Nanobody recognition of a mixed acidic and apolar surface on an ester cyclase

A surface that mixes carboxylates with apolar side chains poses a chemical dilemma. Covering the apolar groups is favorable, but it also strips water from neighboring charges, which then need new partners. The target here, an ester cyclase from Actinomycetota, presents such a surface, with glutamates set among leucines and alanines on a helix flanked by loops. All structures are computed, and each effect on binding is a computational estimate of interface quality rather than a measurement.

Target sequence: MLRGYLACGDAGTLDDLGTWLHDDVVVHPSGGGPPYSGVPEAALTWAEAHEGLGSLRHEVHDVVAQRLPDGDDRVVARVRVSGTHDGAFLGLDPTGRPLAVDQGLFARVSQGRITELWEITDTGQALQQLGVVGVDQPLTPGPRPAGQPEPSEPVESPAATPTEPPDL

Starting nanobody: QVQLQESGGGSVQAGGSLRLSCVASGSDISFYTMDWYRQAPGKQRELVAGILRRGSTVYGDFVKGRFTISRDNAKNTVYLQMDSLKPEDTAVYYCAARSYDRGGIPLTYWGHGTQVTVSS

Backbone model:
């Protein structure tokens, strides 16, 4: 279910999202923005992601599913989202840098379609990889304040372990 | 930070056309995804059309090729051309600009809305 949805979005076949999403789907975006509803609004969000990130890919790692008493399913996935920052993304002009961040997806599924989706994306990891390391710089690029130091560690070397067990 | 002002609404007969305009001030719309939403009385607000910074467009399912969104960044203006209007299109139409704050949190700026009324 979530794999099919993410493959559809990654492929840019946004006219096919209705195969995976209920017409009245409610999506709770990461970062505390208001929820939005409907397949066209989801398509718009996917289109924005593709405009900002070249070679956008969602790699599904862990999936947990639970049948609910009403016959719906709860599906939860740990996802790795990757791409190249070659367009506007998170309010930033393109940096050309690679991006790879962790995402949690929590879905309610009824009769083979997602009816509600929570997205929890590690936006802090994204901003760090794109070279945004302080709170005193605007997200829209502007002159960096005089005397602001560069970070002492490379942005692309977080404390992530290189070994995750493959379990699909 | 961005202020949005819609115009071009009004009353038309079914089958008629209207062109809505949304003029932005306080910021350059080239930095925003720009949307049109509508809300009929007693109904939820729904996406009519969106236009991305690079010009890609998305439309609500009910549009069925009848409406066209466009942007003119030089005039800081977004348009919605509405053709083959139906009574079901009667609603308040809102312009929206979408961006992010310093923390990567999504922000939406809304216009005041313009009424569209389609009589049968």
């Amino acid at each position: 279910m979530l794999r099919g949805y993410l493959a559809c979005g990654d492929a840019g076949t946004l006219d096919d999202l209705g195969t995976w999403l209920h017409d009245d789907v409610v999506v709770h975006p990461s970062g505390g923005g208001p929820p939005y509803s409907g397949v066209p609004e989801a398509a718009l969000t996917w289109a924005e992601a593709h405009e900002g990130l070249g070679s956008l890919r969602h790699e599904v790692h862990d999936v947990v599913a639970q049948r609910l008493p009403d016959g719906d399913d709860r599906v939860v996935a740990r996802v790795r989202v990757s791409g190249t920052h070659d367009g506007a993304f998170l309010g930033l002009d393109p940096t050309g840098r690679p991006l790879a961040v962790d995402q949690g997806l929590f879905a309610r599924v009824s009769q083979g379609r997602i009816t509600e989706l929570w997205e929890i994306t590690d936006t802090g990891q994204a901003l760090q990889q794109l070279g945004v390391v302080g709170v005193d710089q605007p997200l829209t690029p502007g002159p960096r304040p005089a005397g602001q130091p560069e970070p002492s560690e490379p942005v692309e070397s977080p404390a992530a372990t290189p070994t995750e067990p493959p379990d699909l | 930070q961005v202020q949005l002002q819609e115009s071009g609404g009004g009353s038309v007969q079914a089958g008629g056309s209207l062109r809505l305009s949304c003029v932005a001030s306080g910021s350059d719309i080239s930095f925003y995804t720009m949307d049109w939403y509508r809300q009929a009385p007693g109904k939820q607000r729904e996406l009519v059309a969106g236009i991305l910074r690079r010009g890609s467009t998305v439309y609500g399912d009910f549009v069925k090729g009848r409406f066209t969104i466009s942007r003119d960044n030089a005039k800081n203006t977004v348009y919605l051309q509405m053709d083959s209007l139906k009574p079901e299109d009667t609603a308040v139409y809102y312009c929206a600009a979408r961006s992010y704050d310093r923390g990567g949190i999504p922000l939406t700026y809304w216009g005041h809305g313009t009424q569209v009324t389609v009589s049968s």

Numbering is sequential along each chain and follows no antibody scheme. Initially, the nanobody's Leu47 (framework), Leu52 and Val58 (both CDR2) cover the target helix around Leu44. Its Tyr37 hydrogen-bonds to target Glu41, while its Thr33 and Arg98 engage target Glu48. Each mutant is built on and compared with the current lead, at first this starting design.

The first mutant combines Arg54Phe in CDR2 with Asp101Glu in CDR3, and predicted binding is essentially unchanged. Phenylalanine keeps the main-chain hydrogen bond to target Glu51, but its ring cannot reproduce arginine's bonds to the target backbone at Glu51 and Asp86. The pose shifts, and new CDR3 hydrogen bonds to target Glu48 and Leu90 may compensate. Neither mutation is retained.

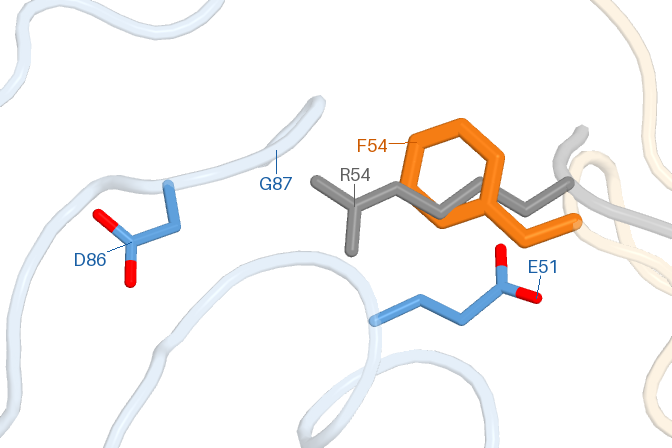
Arg54Phe, with the old side chain in gray, the new one in orange, and target Glu51, Asp86 and Gly87 in blue. Only one of the repeated predictions is pictured each time, with dashes for its possible hydrogen bonds; a bond that most other predictions lack is treated as absent in the text.

Pairing Val58Tyr with Asp101Glu is predicted to diminish binding severely, and the pair is dropped. Val58 rests against target Pro40, Ala43 and Leu44, whereas the mutant cannot be placed reliably on the target. Since the previous mutant accommodates Glu101, the likelier cause is tyrosine, which may be too bulky to lie against the helix.

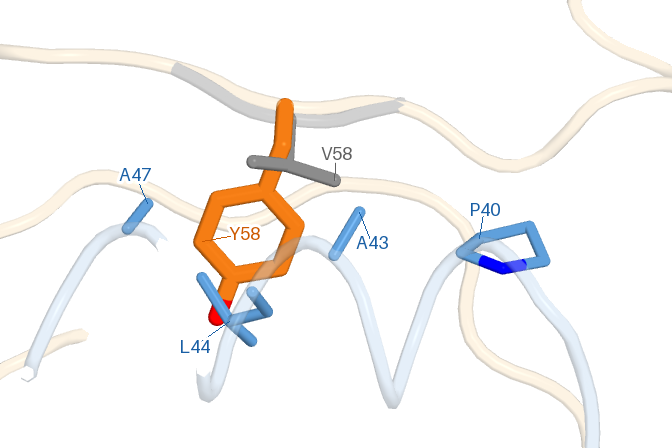
Val58Tyr, superimposed on the earlier pose beside target Pro40, Ala43, Leu44 and Ala47.

With Leu52His in CDR2 and Tyr100Leu and Arg102Phe in CDR3, predicted binding is far weaker, so the current lead stands. Leu52 ordinarily spans target Leu44, Ala47, Glu48 and Glu51, Tyr100 lies against target Leu90 and Gly91, and Arg102 has no stable partner. No dependable pose emerges for the mutant. A polar imidazole may suit the central position poorly, but the three effects cannot be separated.

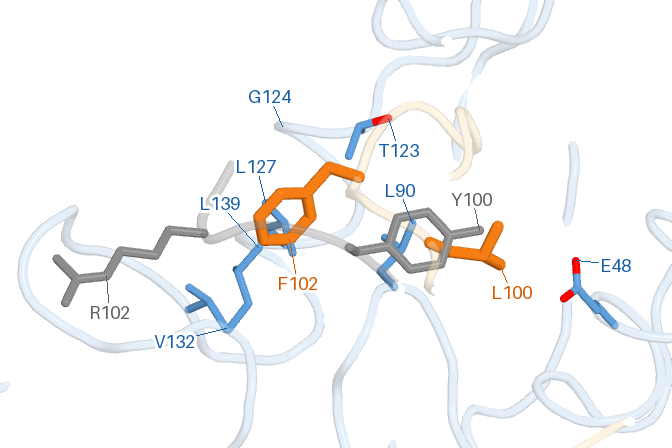
Arg102Phe and Tyr100Leu, superimposed on the earlier pose near target Glu48, Leu90, Leu127 and Val132.

The CDR3 mutations Arg102Lys and Gly103Ile are predicted to be harmless together, but offer no gain and are not kept. Neither arginine nor lysine holds a lasting contact here, and isoleucine gives up only glycine's glancing approach to target Thr123 and Leu127. Little appears to be at stake in this exchange, although the pose moves.

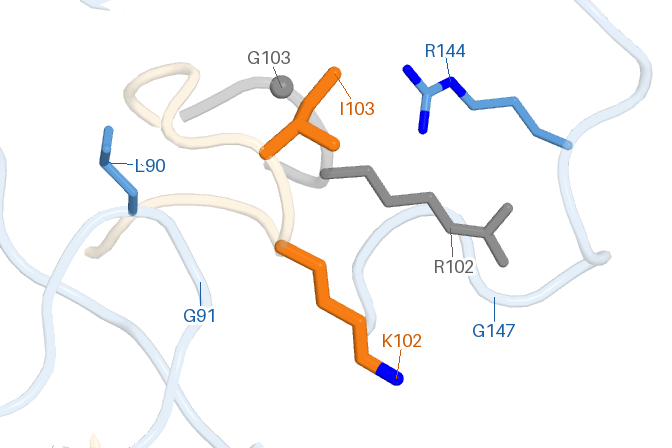
Arg102Lys and Gly103Ile near target Leu90, Gly91, Arg144 and Gly147, with the old binder superimposed on the new pose.

On its own, Asp101Glu is predicted to boost binding, and this mutant becomes the current lead. Aspartate has no regular partner, while glutamate, one methylene longer, just grazes target Leu90 and Gly91. The benefit may be indirect: as the pose shifts, the nanobody's Tyr100 leaves target Leu90 and hydrogen-bonds to Glu48 on the helix. The result also suggests that Arg54Phe cancels this benefit in the first mutant.

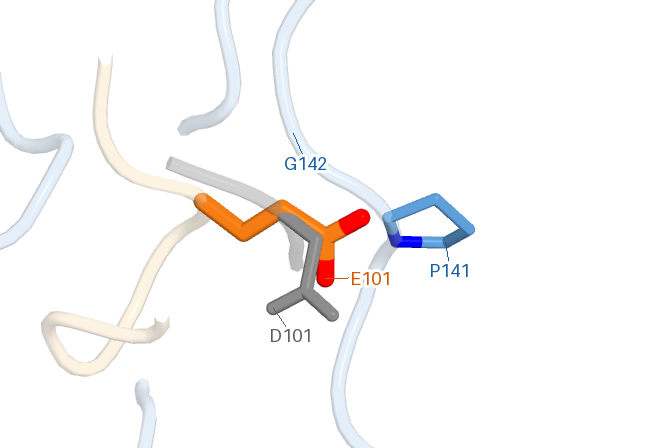
Asp101Glu with target Pro141 and Gly142, the old binder being superimposed on the new pose.

Adding Phe31Leu in CDR1 with Arg102Phe and Gly104Arg in CDR3 is predicted to be very harmful, and all three are discarded. Nanobody position 31 makes no persistent contact either way. In the current lead, Arg102 lies against target Leu92 and Glu153, but phenylalanine only brushes target Leu90 and Gly91. Gly104's main-chain hydrogen bond with target Leu90 disappears, as does Tyr100's bond to target Glu48. Replacing the flexible glycine may distort the loop, though that mutation is not tested alone.

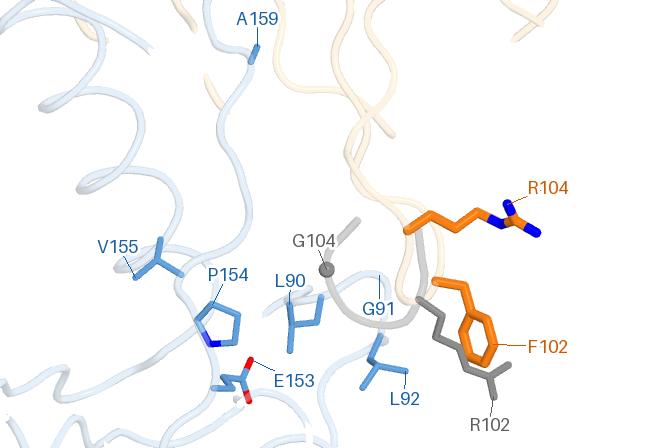
Arg102Phe and Gly104Arg beside target Leu90, Gly91, Leu92 and Glu153.

Ser27Asn in CDR1 together with Val58Tyr is predicted to diminish binding greatly and is not adopted. Ser27 has no consistent target contact, while Val58 sits on target Ala43 and Leu44. As with the earlier tyrosine at this position, no credible pose is found, strengthening the inference that the ring does not fit.

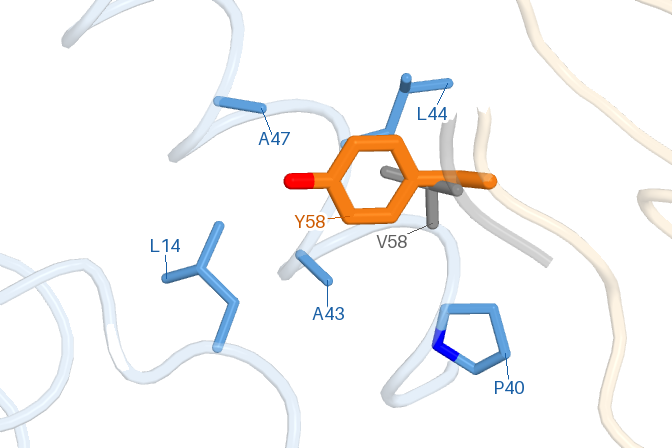
Val58Tyr with target Leu14, Pro40, Ala43, Leu44 and Ala47.

For Phe31Tyr with Arg54Lys, predicted binding stays about level, and the current lead is unchanged. Nanobody position 31 still lacks a partner. Lysine loses the hydrogen bond to the backbone of target Asp86 but, unlike phenylalanine, can still donate one to the backbone of target Glu51, which may be why it is tolerated.

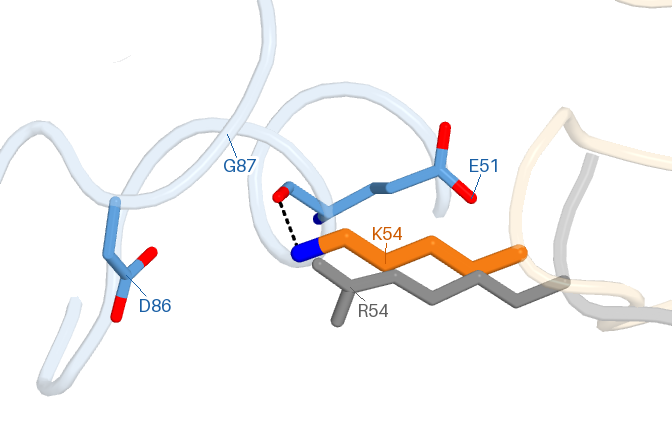
Arg54Lys beside target Glu51, Asp86 and Gly87.

Gly26Met in CDR1 is predicted to be harmless, without enough benefit to be kept. Neither glycine nor methionine engages the target steadily, consistent with a position outside the interface. The nanobody's Arg102 reaches target Val132 in the shifted pose, to no evident advantage.

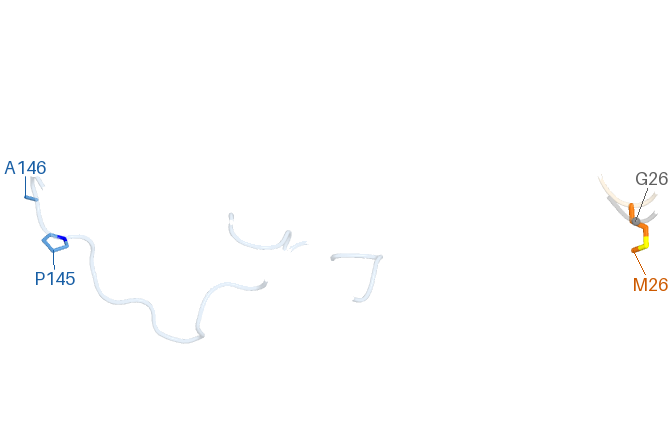
Gly26Met with target Pro145 and Ala146.

Combining Ser56Thr in CDR2 with Tyr100His and Arg102Glu leaves predicted binding much the same, so none is carried forward. Threonine, like serine, only skims the target helix. Histidine gives up tyrosine's hydrogen bond to target Glu48, and Glu102 loses target Glu153 but still rests on target Leu92. Tolerance of this charge reversal suggests that position 102 contributes more through its aliphatic stem than its charge.

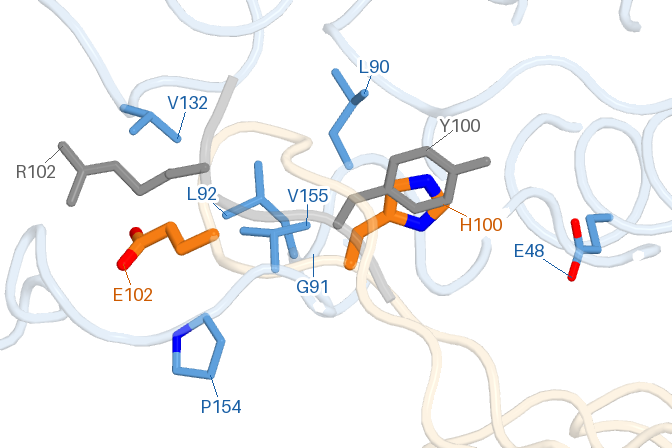
Arg102Glu and Tyr100His near target Glu48, Leu90, Gly91 and Leu92.

The CDR3 pair Tyr100His and Ile105Arg is predicted to be helpful, and both enter the current lead. Histidine trades the bond to target Glu48 for a faint contact with target Leu90 and Gly91, while arginine, like isoleucine, scarcely reaches target Gly31. These contacts do not explain the gain. Added positive charge near an acidic target might contribute, but neither mutation can be credited individually.

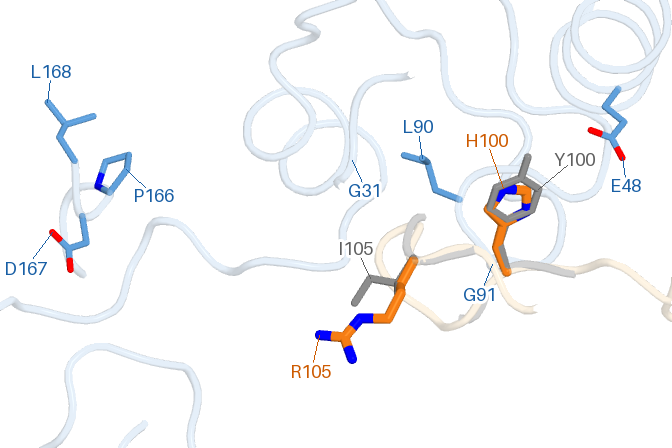
Tyr100His and Ile105Arg with target Gly31, Glu48, Leu90, Gly91 and Asp167.

When Arg54Lys and Ser56Thr accompany the reversion Glu101Asp, predicted binding is weaker, and the mutant is set aside. Here lysine makes neither of arginine's bonds to the target backbone, and Thr56 and Asp101 make only marginal contacts. CDR3 also loses Arg102's packing against target Leu92 and Gly103's main-chain bond with target Leu90. The reversion is a plausible contributor, given the result for Asp101Glu alone.

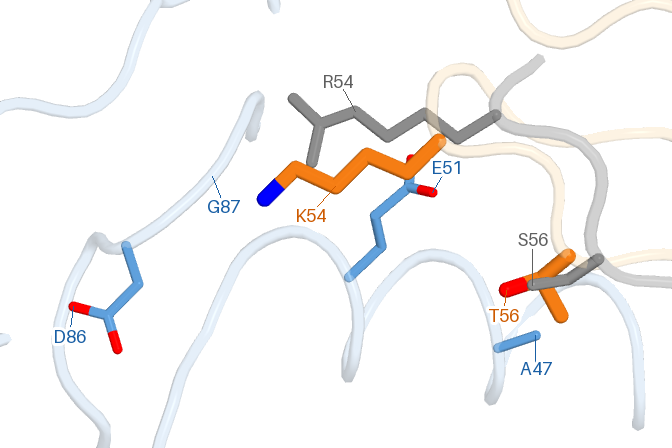
Arg54Lys and Ser56Thr beside target Ala47, Glu51, Asp86 and Gly87.

A mutant spanning all three CDRs, with Thr33Arg, Val58Met and Pro106Asn, is predicted to be strongly harmful and is rejected. Arg33 replaces threonine's hydrogen bond with salt bridges to target Glu41 and Glu48, while the nanobody's Arg98 switches from Glu48 to Glu41. Methionine loses valine's contact with target Pro40. Asparagine exchanges proline's packing against target Gly33 for a bond to the backbone of target Ser30, and Gly103 releases target Leu90. The new polar contacts apparently fail to repay the disruption of existing ones.

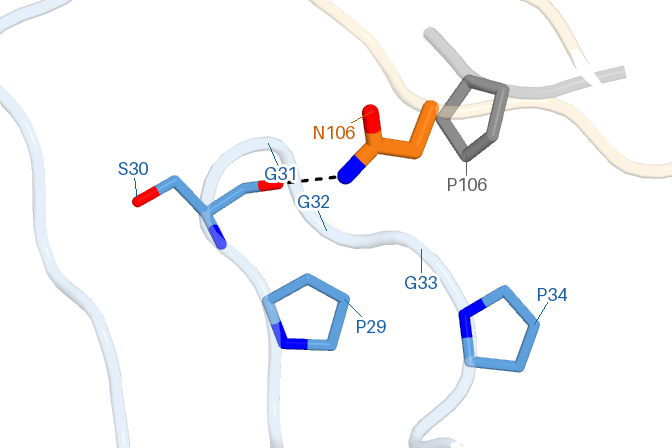
Pro106Asn beside the target segment from Pro29 to Pro34.

Arg53Gln and Arg54Lys in CDR2, with Arg102Val in CDR3, are predicted to boost binding, and all three join the current lead. Whereas Arg53 hardly meets the target, Gln53 hydrogen-bonds through its backbone to target Glu51, as the nanobody's Gly55 and Ser56 now also do. Lys54 preserves arginine's bonds and adds a salt bridge with target Asp86. Valine keeps the contact with target Leu92 and adds Leu127, an apolar setting well suited to it. These gains seem to outweigh lost contacts between Val58 and target Pro40 and between Gly104 and target Leu90, although each mutation's share is unknown.

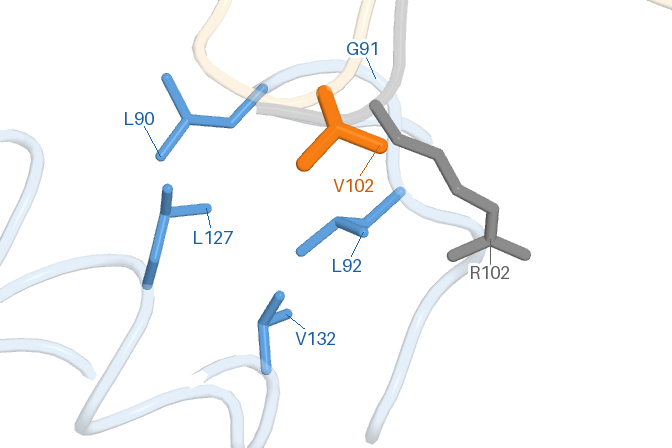
Arg102Val among target Leu90, Gly91, Leu92, Leu127 and Val132.

With Leu52Tyr in CDR2 and Glu101His and Pro106Tyr in CDR3, predicted binding is much weaker, and the current lead stays. The mutations replace the leucine on the target helix, the glutamate near target Leu90 and the proline against target Gly33, and no trustworthy pose results. Crowding by either tyrosine is possible, as is loss of the Glu101 benefit.

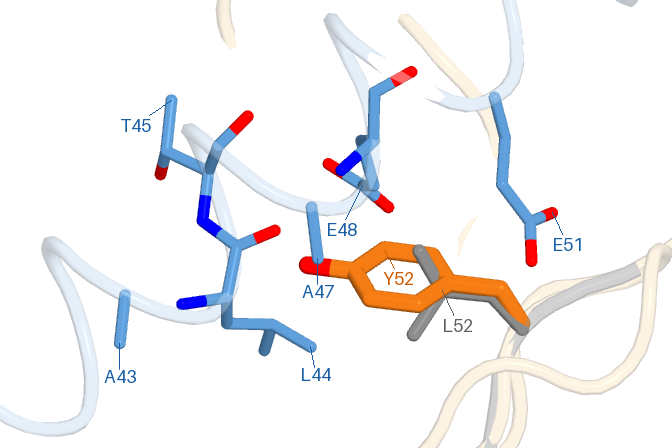
Leu52Tyr, superimposed on the earlier pose near target Leu44, Ala47, Glu48 and Glu51.

The best design overall carries Arg53Gln, Arg54Lys, Tyr100His, Asp101Glu, Arg102Val and Ile105Arg. Its predicted binding is far stronger than that of the starting nanobody, and its interface is modelled with confidence.

Final sequence: QVQLQESGGGSVQAGGSLRLSCVASGSDISFYTMDWYRQAPGKQRELVAGILQKGSTVYGDFVKGRFTISRDNAKNTVYLQMDSLKPEDTAVYYCAARSHEVGGRPLTYWGHGTQVTVSS

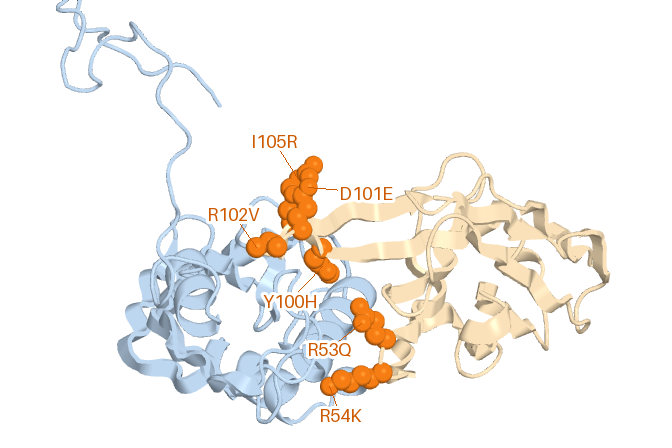
The final complex, with the target in pale blue, the nanobody in pale orange and the mutated side chains as orange spheres.

The predictions favor a binder that covers the helix around target Leu44 with aliphatic side chains, here Leu47, Leu52 and Val58, while giving the adjacent glutamates polar partners. Target Glu41 takes a hydrogen bond from nanobody Tyr37, target Glu48 pairs with nanobody Thr33 and Arg98, and target Glu51 is held by the CDR2 backbone from positions 53 to 56. Position 54 suits a flexible, cationic hydrogen-bond donor that can reach target Asp86. In CDR3, the favored arrangement has glutamate at 101, aliphatic carbon at 102 against the target's leucines, Gly103 bonded to the backbone of target Leu90, and Pro106 against target Gly33.

The clearest thing to avoid is tyrosine at nanobody position 58. Rings at 52, arginine at 33 or 104, and replacement of Pro106 are also suspect, although they appear only in combinations. The mutations sampled at positions 26, 27 and 31 show no predicted benefit, so the computed preference is for modest adjustments in CDR2 and CDR3 around an intact aliphatic core.